The target is the molybdopterin synthase catalytic subunit from Desulfuromonadia.

Target sequence: MVSFTPDPIDPAAAHELLRISEDGRNGSVLLHYAVVKQQASENGITTGIEYQAVGDVEENLKAIEFSMKEGWRLHEVLLLRRSGTVKVGEIISLVGVASPSSDDAFAACRFGLESFKKMYAIAKREIYG

Starting minibinder sequence: SKSFPEKMMDIINLLFDPKNRKEALEQLKELSKEAKKSGNDAHLRAVRAIAPVMVLLAGDPNLSEKEIKELIEEKAKEAGVSIEEVLKQ

In silico complex, binder last:
Amino acid sequence: MVSFTPDPIDPAAAHELLRISEDGRNGSVLLHYAVVKQQASENGITTGIEYQAVGDVEENLKAIEFSMKEGWRLHEVLLLRRSGTVKVGEIISLVGVASPSSDDAFAACRFGLESFKKMYAIAKREIYG
Amino acid sequence: SKSFPEKMMDIINLLFDPKNRKEALEQLKELSKEAKKSGNDAHLRAVRAIAPVMVLLAGDPNLSEKEIKELIEEKAKEAGVSIEEVLKQ
Repeated sequence: MVSFTPDPIDPAAAHELLRISEDGRNGSVLLHYAVVKQQASENGITTGIEYQAVGDVEENLKAIEFSMKEGWRLHEVLLLRRSGTVKVGEIISLVGVASPSSDDAFAACRFGLESFKKMYAIAKREIYG
Repeated sequence: SKSFPEKMMDIINLLFDPKNRKEALEQLKELSKEAKKSGNDAHLRAVRAIAPVMVLLAGDPNLSEKEIKELIEEKAKEAGVSIEEVLKQ
């Protein structure tokens, strides 16, 4: 499942989605999420990040999901990206994987995270306080 | 009636034009089902090689035809397959 959403990302809901897909065949469930951190720069202190679509974000996410399922033994893939203004402490993105193999879960999750860094369909702009 | 090599060639040719990449992904999904049904290892690995190329192209649509061919070769080596040999079948 993939989503580019203005709604806050909830890790507990994401965990339930991955757990419900389990039918006793998953040996490993891995969930990673990134948050907006506060940091100072010459432009001031970051209070948030604005994310906007500049291309077909859903197409990009679907390609990532497909590549993960082809490359590794995965029973479920969850790819969530936040749109709009994301404040400090809020979740930017979430990668969830369920697999019979811990090695596959970690490798696929890393691929998902690296793919998120290369999504040119999303533009970001830092917001300063 | 199209063979696996012919379908794979069609998919690769679609990748060269950004307008066709959504169609290329749909065709690759269907070709993946075919490879899984046959169990042909070279076909499975060929699909596994092309999938991450589509991810990189979705992220950077400005790649030249030469760069796309180089990505295909790189991902094929990682997947343990020769796309050139698959296309010759």

All structures here, and all verdicts on whether a change helps, harms or maintains binding, are computed rather than measured.

## Design 1

Problem: In the starting binder, what happens on changing leucine 28 to methionine, serine 32 to tyrosine and arginine 48 to alanine?

Solution: Computed binding drops sharply, and the changes are discarded. Originally, binder Leu28 and Ser32 lie against target Phe66, while Ser32 and Arg48 hydrogen-bond to target Glu70. The variant has no reliable placement, so the damage cannot be traced to one change.

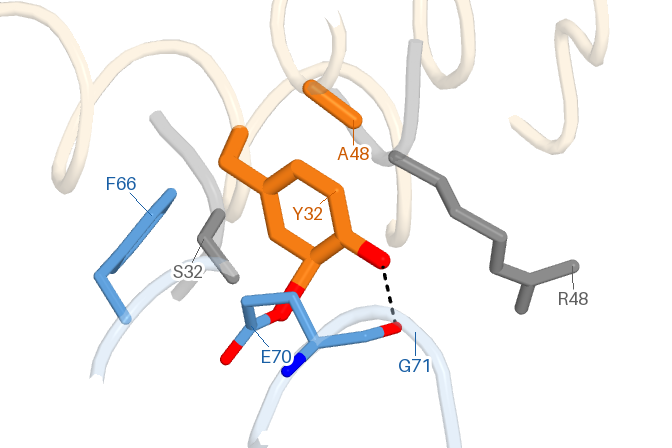
Binder serine 32 to tyrosine and arginine 48 to alanine near target Phe66, Glu70 and Gly71, with old side chains gray, new ones orange and target residues blue. The close-ups each come from a single predicted structure, whose polar contacts are dashed; the text goes by what most predictions agree on, which may be fewer bonds.

## Design 2

Problem: How does the starting binder respond to serine 32 to lysine with valine 53 to isoleucine?

Solution: The pair is predicted to be strongly deleterious and is dropped. No dependable complex emerges. Binder Val53 has no steady target contact to lose, but Ser32 sits by target Phe66 and Glu70, where a long lysine may not fit despite its complementary charge.

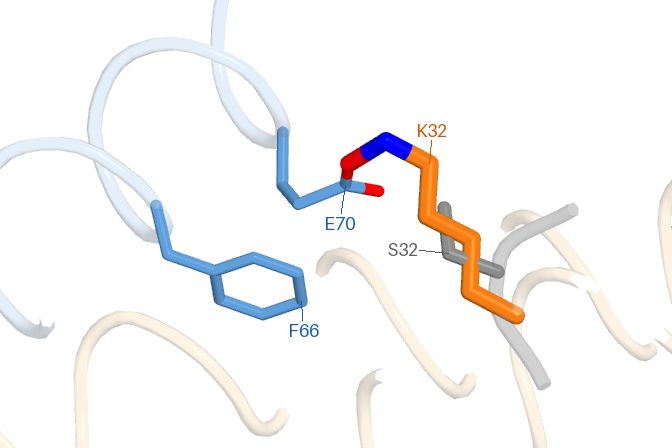
Binder serine 32 to lysine, beside target Phe66 and Glu70.

## Design 3

Problem: What do lysine 22 to asparagine and glycine 59 to lysine do to the starting binder?

Solution: Computed binding holds about level, so the starting design stays. Binder Asn22 still touches target Glu59 but lacks the lysine's backbone hydrogen bond to it. Where binder Gly59 only grazes the target, Lys59 meets target Ser115 and hydrogen-bonds to the backbone of Glu114. Gains and losses may cancel.

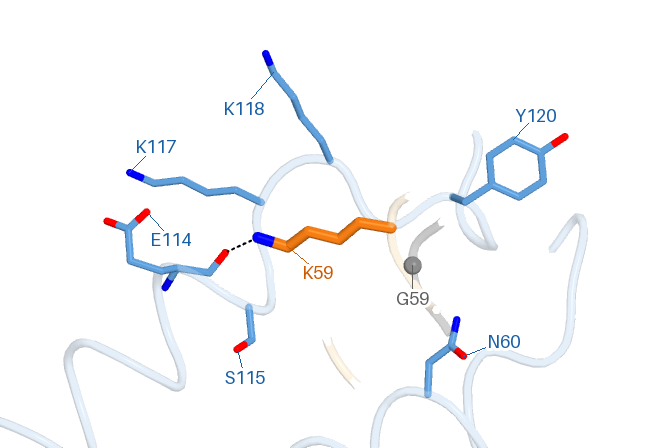
Binder glycine 59 to lysine, near target Glu114, Ser115 and Lys118.

## Design 4

Problem: What if the starting binder receives lysine 22 to histidine and valine 47 to glutamine?

Solution: The modelled interaction gets much weaker, and neither change is kept. Binder Lys22 originally meets target Glu59, and Val47 meets target Glu70. The variant's position is uncertain, though a polar glutamine may be a poor substitute for the compact, hydrophobic valine.

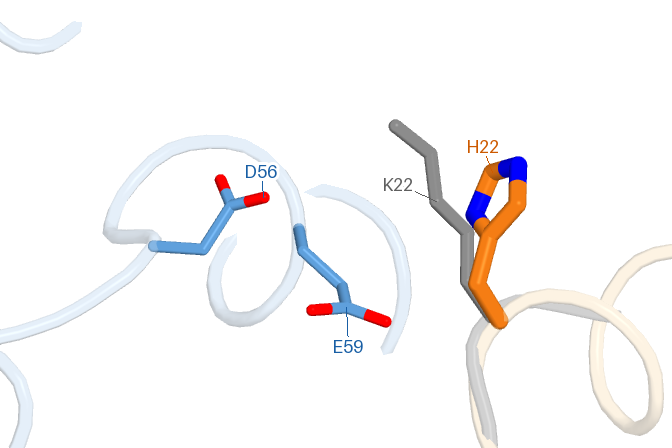
Binder lysine 22 to histidine, overlaid on the earlier pose near target Asp56 and Glu59.

## Design 5

Problem: How does the starting binder fare with arginine 21 to alanine, proline 52 to glutamine and valine 55 to arginine?

Solution: Computed binding goes far down, and the set is discarded. Binder Arg21 only brushes target Glu59, but Pro52 touches target Phe111, and Val55 nestles among target Ala63, Ile64 and Phe111. No trustworthy pose results, perhaps because that nonpolar patch cannot accommodate a charged arginine.

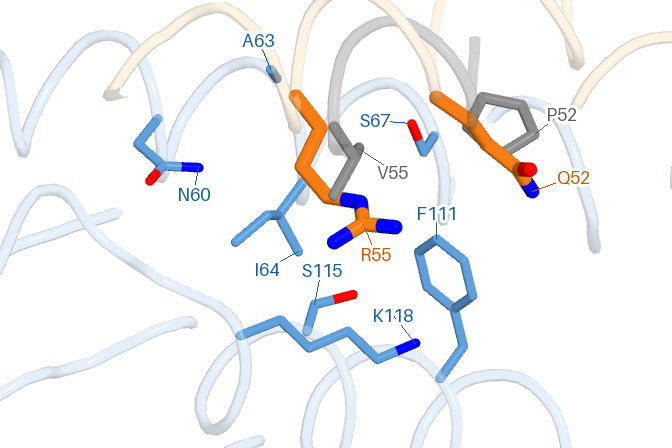
Binder valine 55 to arginine and proline 52 to glutamine, near target Ala63, Ile64 and Phe111.

## Design 6

Problem: What does proline 52 to lysine alone do to the starting binder?

Solution: The change is predicted to be beneficial, giving a new best design so far. Lys52 gives up the proline's contact with target Phe111 and just skims target Ser67. Elsewhere, binder Val47 gains target Phe66 and Leu25 gains target Lys62, while Val55 loses target Ala63. Proline strains helices, so replacing it may let the binder's third helix settle better.

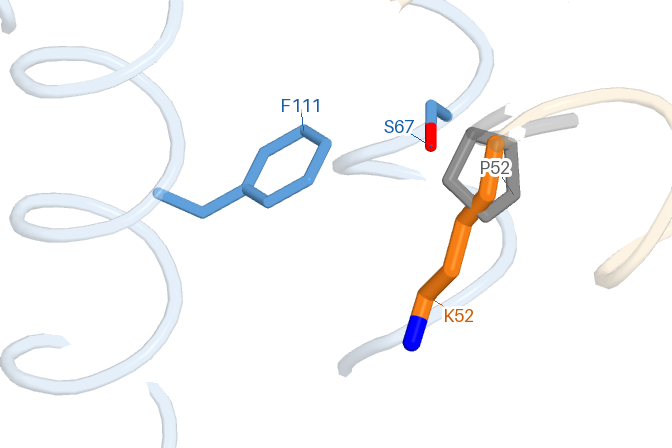
Binder proline 52 to lysine, near target Ser67 and Phe111.

## Design 7

Problem: Building on Design 6, what follows from binder lysine 29 to glutamate and leucine 44 to isoleucine?

Solution: Computed binding goes up, and both changes are carried forward. Binder residue 29, in the second helix, rests against target Phe66 with either charge, and residue 44 has no steady target contact before or after. The contacts do not explain the gain.

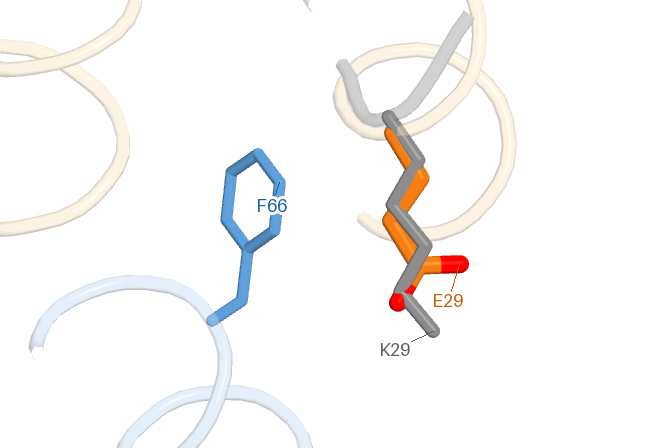
Binder lysine 29 to glutamate, beside target Phe66.

## Design 8

Problem: In Design 7, what is the effect of binder leucine 25 to lysine, lysine 52 to glutamate and valine 55 to alanine?

Solution: The modelled interaction weakens greatly, so Design 7 stands. Binder residue 25 keeps target Phe66 but loses Lys62 and Ala63. Binder Ala55 trades target Ile64 and Phe111 for Ala63, although Glu52 reaches Phe111. The binder shifts, breaking its Lys36 salt bridge to target Glu70 and bringing its Glu29 near that like charge. Lost hydrophobic anchoring may explain the slide.

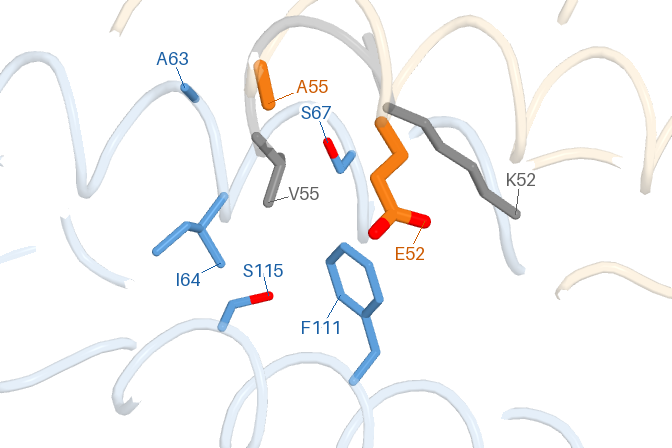
Binder valine 55 to alanine and lysine 52 to glutamate, near target Ala63, Ile64 and Phe111.

## Design 9

Problem: How does Design 7 respond to binder alanine 58 to valine, glycine 59 to tyrosine and aspartate 60 to glutamate?

Solution: The modelled interaction gets stronger, making this the best design so far. At the end of the binder's third helix, Val58 keeps the alanine's contact with target Asn60 and its backbone hydrogen bond to Tyr120, and adds Met119. Binder Tyr59 lies against target Ser115 and Lys118 and hydrogen-bonds to Ser115, where glycine offers almost nothing. Binder residue 60, in a loop, has no steady contact either way. Fuller packing probably helps, though no change is isolated.

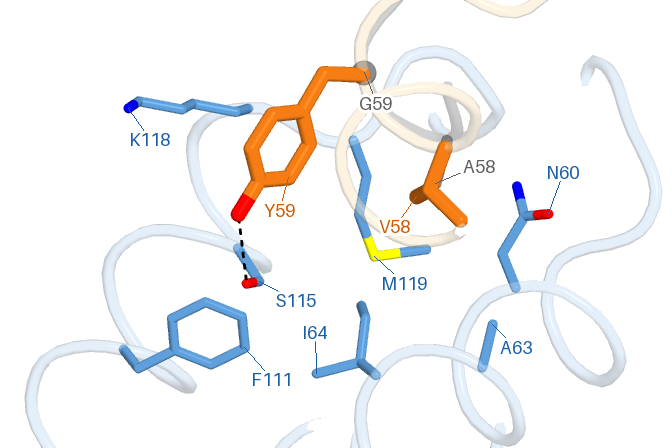
Binder alanine 58 to valine and glycine 59 to tyrosine, near target Asn60, Ser115, Lys118 and Met119.

## Design 10

Problem: What happens to Design 9 with binder leucine 28 to phenylalanine and valine 55 to tyrosine?

Solution: Computed binding falls steeply, and both changes are dropped. Binder Phe28 still meets target Phe66. Binder Tyr55 keeps target Ile64 and Phe111, adds Ser67 and hydrogen-bonds to Ser115. However, binder Ser32 and Val47 lose target Phe66, and Lys22 loses target Glu59. The larger rings may gain local contacts at the expense of the overall fit.

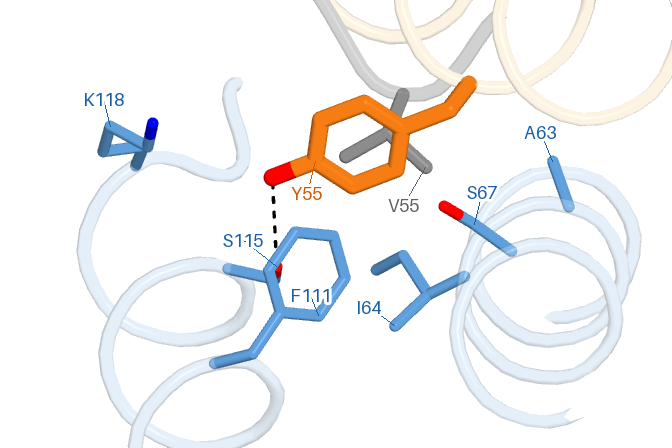
Binder valine 55 to tyrosine, near target Ile64, Ser67, Phe111 and Ser115.

## Design 11

Problem: How does Design 9 fare with binder leucine 25 to tryptophan, valine 55 to alanine and valine 58 to serine?

Solution: The trio is predicted to be highly deleterious and is set aside. The binder cannot be placed with confidence. Tryptophan may crowd the leucine's spot by target Lys62, Ala63 and Phe66, while the smaller residues offer less hydrophobic surface to target Ile64, Phe111 and Met119.

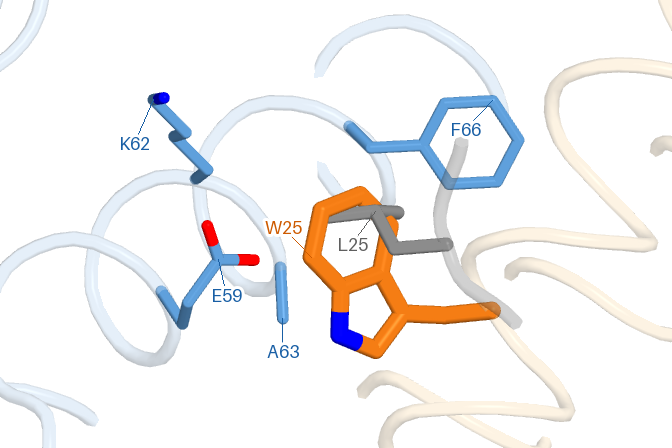
Binder leucine 25 to tryptophan, near target Lys62, Ala63 and Phe66.

## Design 12

Problem: What do binder serine 32 to lysine, valine 55 to arginine and valine 58 to alanine do to Design 9?

Solution: Computed binding goes down markedly, leaving Design 9 in place. No reliable pose is found. Long cations replace binder Ser32, by target Phe66 and Glu70, and Val55, by target Ile64 and Phe111. Each also appears in an earlier large loss, but always with other changes.

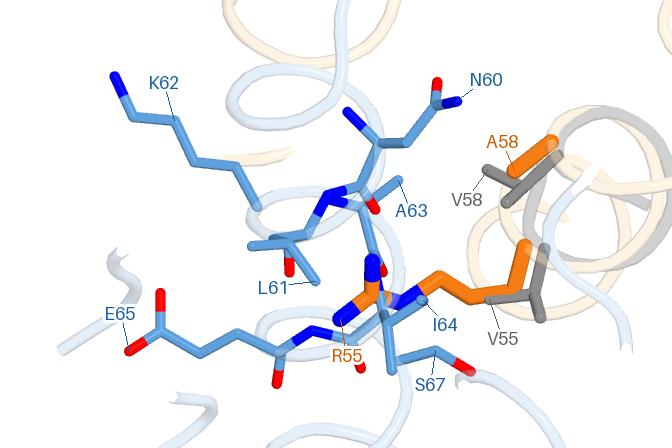
Binder valine 55 to arginine and valine 58 to alanine, overlaid on the earlier pose near target Asn60, Ala63 and Ile64.

## Design 13

Problem: What is the effect of binder arginine 48 to lysine on Design 9?

Solution: The change is predicted to be neutral and is not adopted. Lys48 stays against target Glu70 but loses the arginine's hydrogen bond to that residue's backbone and its contact with target Gly71. Those extras seem dispensable when a long, positive side chain remains.

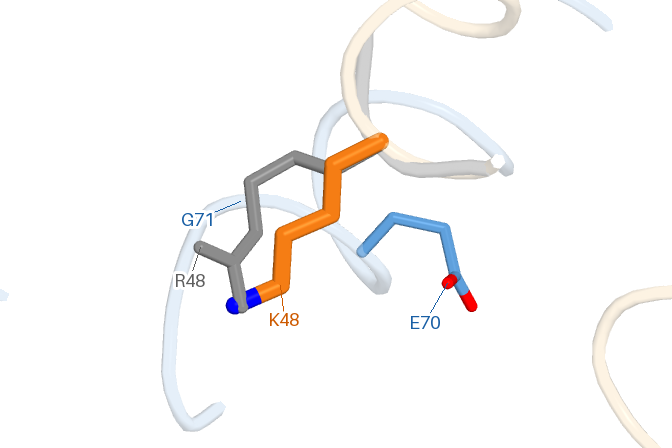
Binder arginine 48 to lysine, beside target Glu70 and Gly71.

## Design 14

Problem: What does binder leucine 28 to phenylalanine do to Design 9 by itself?

Solution: The modelled interaction becomes far weaker, so the leucine stays. Binder Leu28 rests against target Phe66, whereas the variant has no dependable placement. Aromatic rings often pair well, but this site seems to prefer leucine's smaller, more flexible shape.

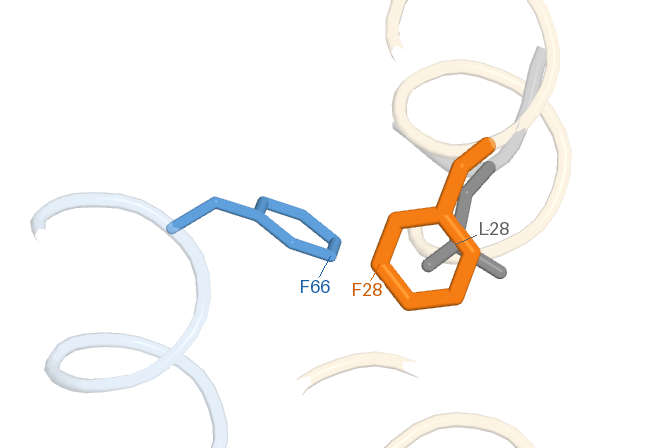
Binder leucine 28 to phenylalanine, overlaid on the earlier pose beside target Phe66.

## Design 15

Problem: How does Design 9 respond to binder glutamate 29 to lysine, serine 32 to lysine and tyrosine 59 to asparagine?

Solution: Computed binding drops a long way, and nothing is retained. The pose is uncertain. Binder Glu29 and Ser32 previously border target Phe66, and Tyr59 covers target Ser115 and Lys118. Earlier designs dock with Lys29 and without Tyr59, so suspicion falls mainly on Lys32.

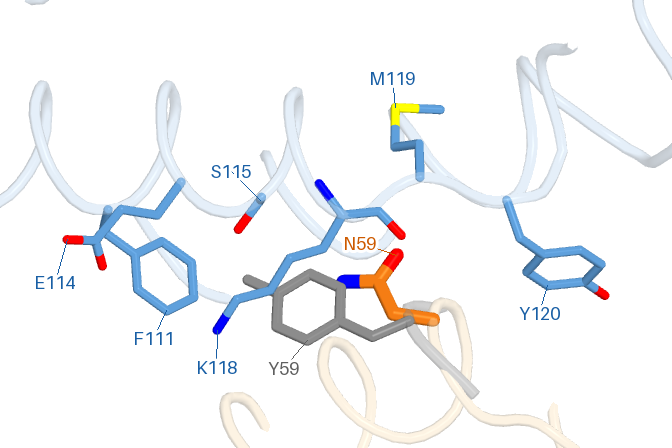
Binder tyrosine 59 to asparagine, near target Ser115 and Lys118.

## Design 16

Problem: What follows in Design 9 from binder arginine 21 to lysine and valine 47 to alanine?

Solution: The pair is predicted to be deleterious and is not kept. Binder Lys21 hydrogen-bonds to target Asn60, where the arginine only grazes Glu59. Binder Ala47 loses the valine's contact with target Phe66 and scarcely reaches Glu70. The lost packing plausibly outweighs the new bond.

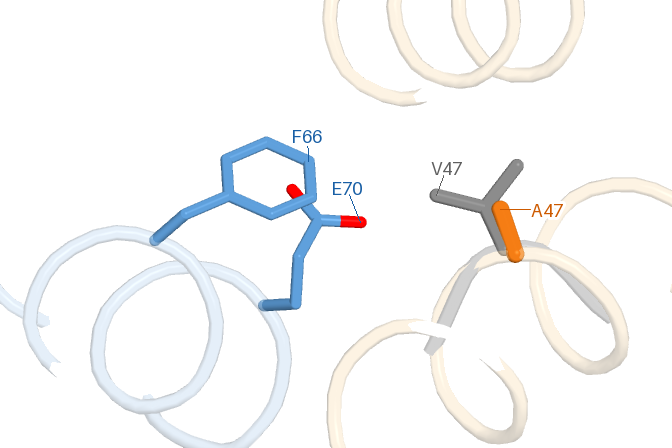
Binder valine 47 to alanine, near target Phe66 and Glu70.

## Design 17

Problem: How does Design 9 fare with binder leucine 25 to alanine?

Solution: Computed binding goes down sharply, and the leucine is retained. Binder Leu25 spans target Lys62, Ala63 and Phe66, while alanine makes no steady contact. As the only change, this points to the leucine as a hydrophobic anchor.

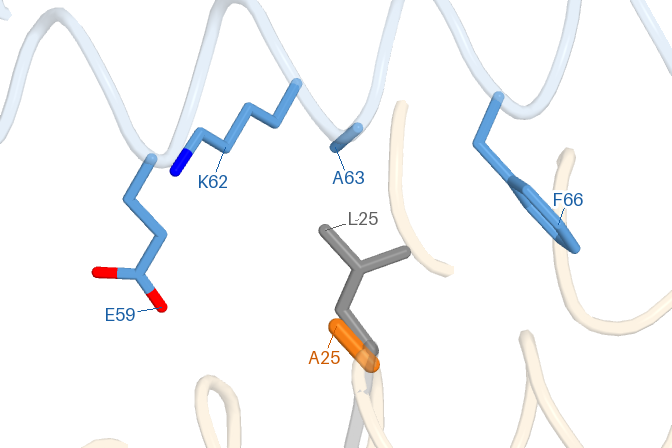
Binder leucine 25 to alanine, near target Lys62, Ala63 and Phe66.

## Design 18

Problem: What happens to Design 9 with binder lysine 22 to arginine and leucine 28 to phenylalanine?

Solution: The modelled interaction gets weaker, and Design 9 stands. Binder Arg22 exchanges the lysine's contact with target Glu59 for salt bridges to Asp56 and Glu58, though it nears positive Lys62. Binder Phe28 touches target Phe66, but Val47 loses that ring and Val55 loses target Ile64. The decline is milder than with Phe28 alone, so the salt bridges may partly compensate.

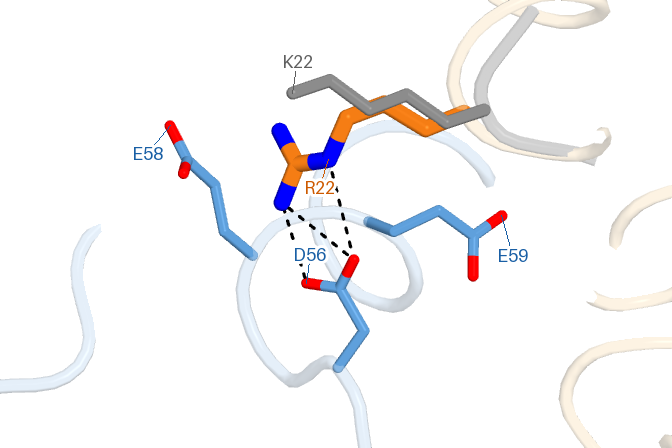
Binder lysine 22 to arginine, near target Asp56, Glu58 and Glu59.

## Design 19

Problem: What do binder lysine 22 to arginine, leucine 28 to lysine and alanine 51 to leucine do to Design 9?

Solution: The combination is predicted to be severely deleterious and is discarded. No convincing complex forms. Binder Leu28 and Ala51 normally flank target Phe66, with Ala51 also against target Ser67. Adding charge at one position and bulk at the other may spoil this close fit.

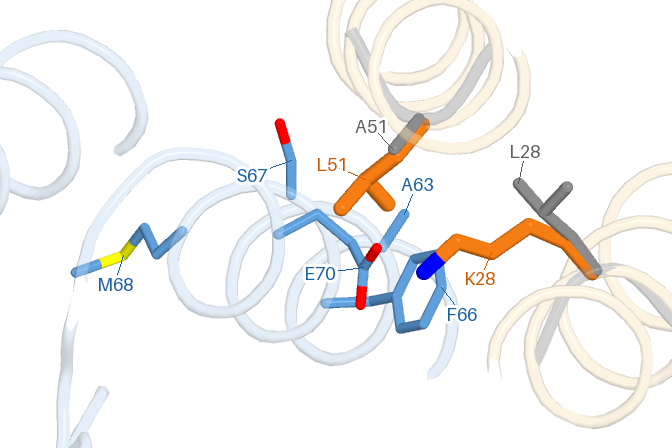
Binder alanine 51 to leucine and leucine 28 to lysine, overlaid on the earlier pose near target Phe66 and Ser67.

## The final design

Design 9 is the best overall, with a confidently modelled interface and computed binding far above that of the start. It carries proline 52 to lysine, lysine 29 to glutamate, leucine 44 to isoleucine, alanine 58 to valine, glycine 59 to tyrosine and aspartate 60 to glutamate.

Final sequence: SKSFPEKMMDIINLLFDPKNRKEALEQLEELSKEAKKSGNDAHIRAVRAIAKVMVLLVYEPNLSEKEIKELIEEKAKEAGVSIEEVLKQ

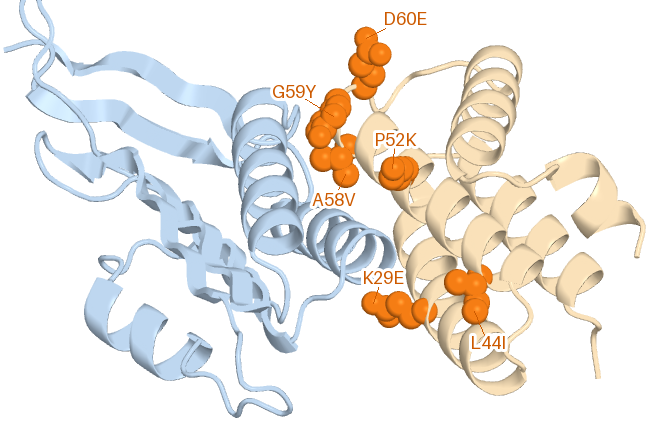
The final complex, with the target pale blue, the binder pale orange and side chains that differ from the start as orange spheres.

## What this target wants

The predictions favor a close hydrophobic fit around target Phe66, built from binder Leu25, Leu28, Val47 and a small Ala51. The evidence is clearest for the leucines, since shrinking Leu25 or enlarging Leu28 is enough to cut computed binding sharply. Beside target Glu70, the predictions favor a small, hydrogen-bonding Ser32 and the Lys36 salt bridge, with either arginine or lysine at binder position 48.

Along the binder's third helix, they favor lysine over proline at 52 and a compact valine at 55 against target Ile64 and Phe111. Val58 and Tyr59, favored as part of a group, extend the interface to target Met119, Ser115 and Lys118.

The predictions argue against long or bulky residues at binder position 32, charges at 25, 28 or 55, and larger or smaller replacements for Val55, although these appear only in combinations. New hydrogen bonds and salt bridges do not raise computed binding in the designs that also loosen the packing around target Phe66.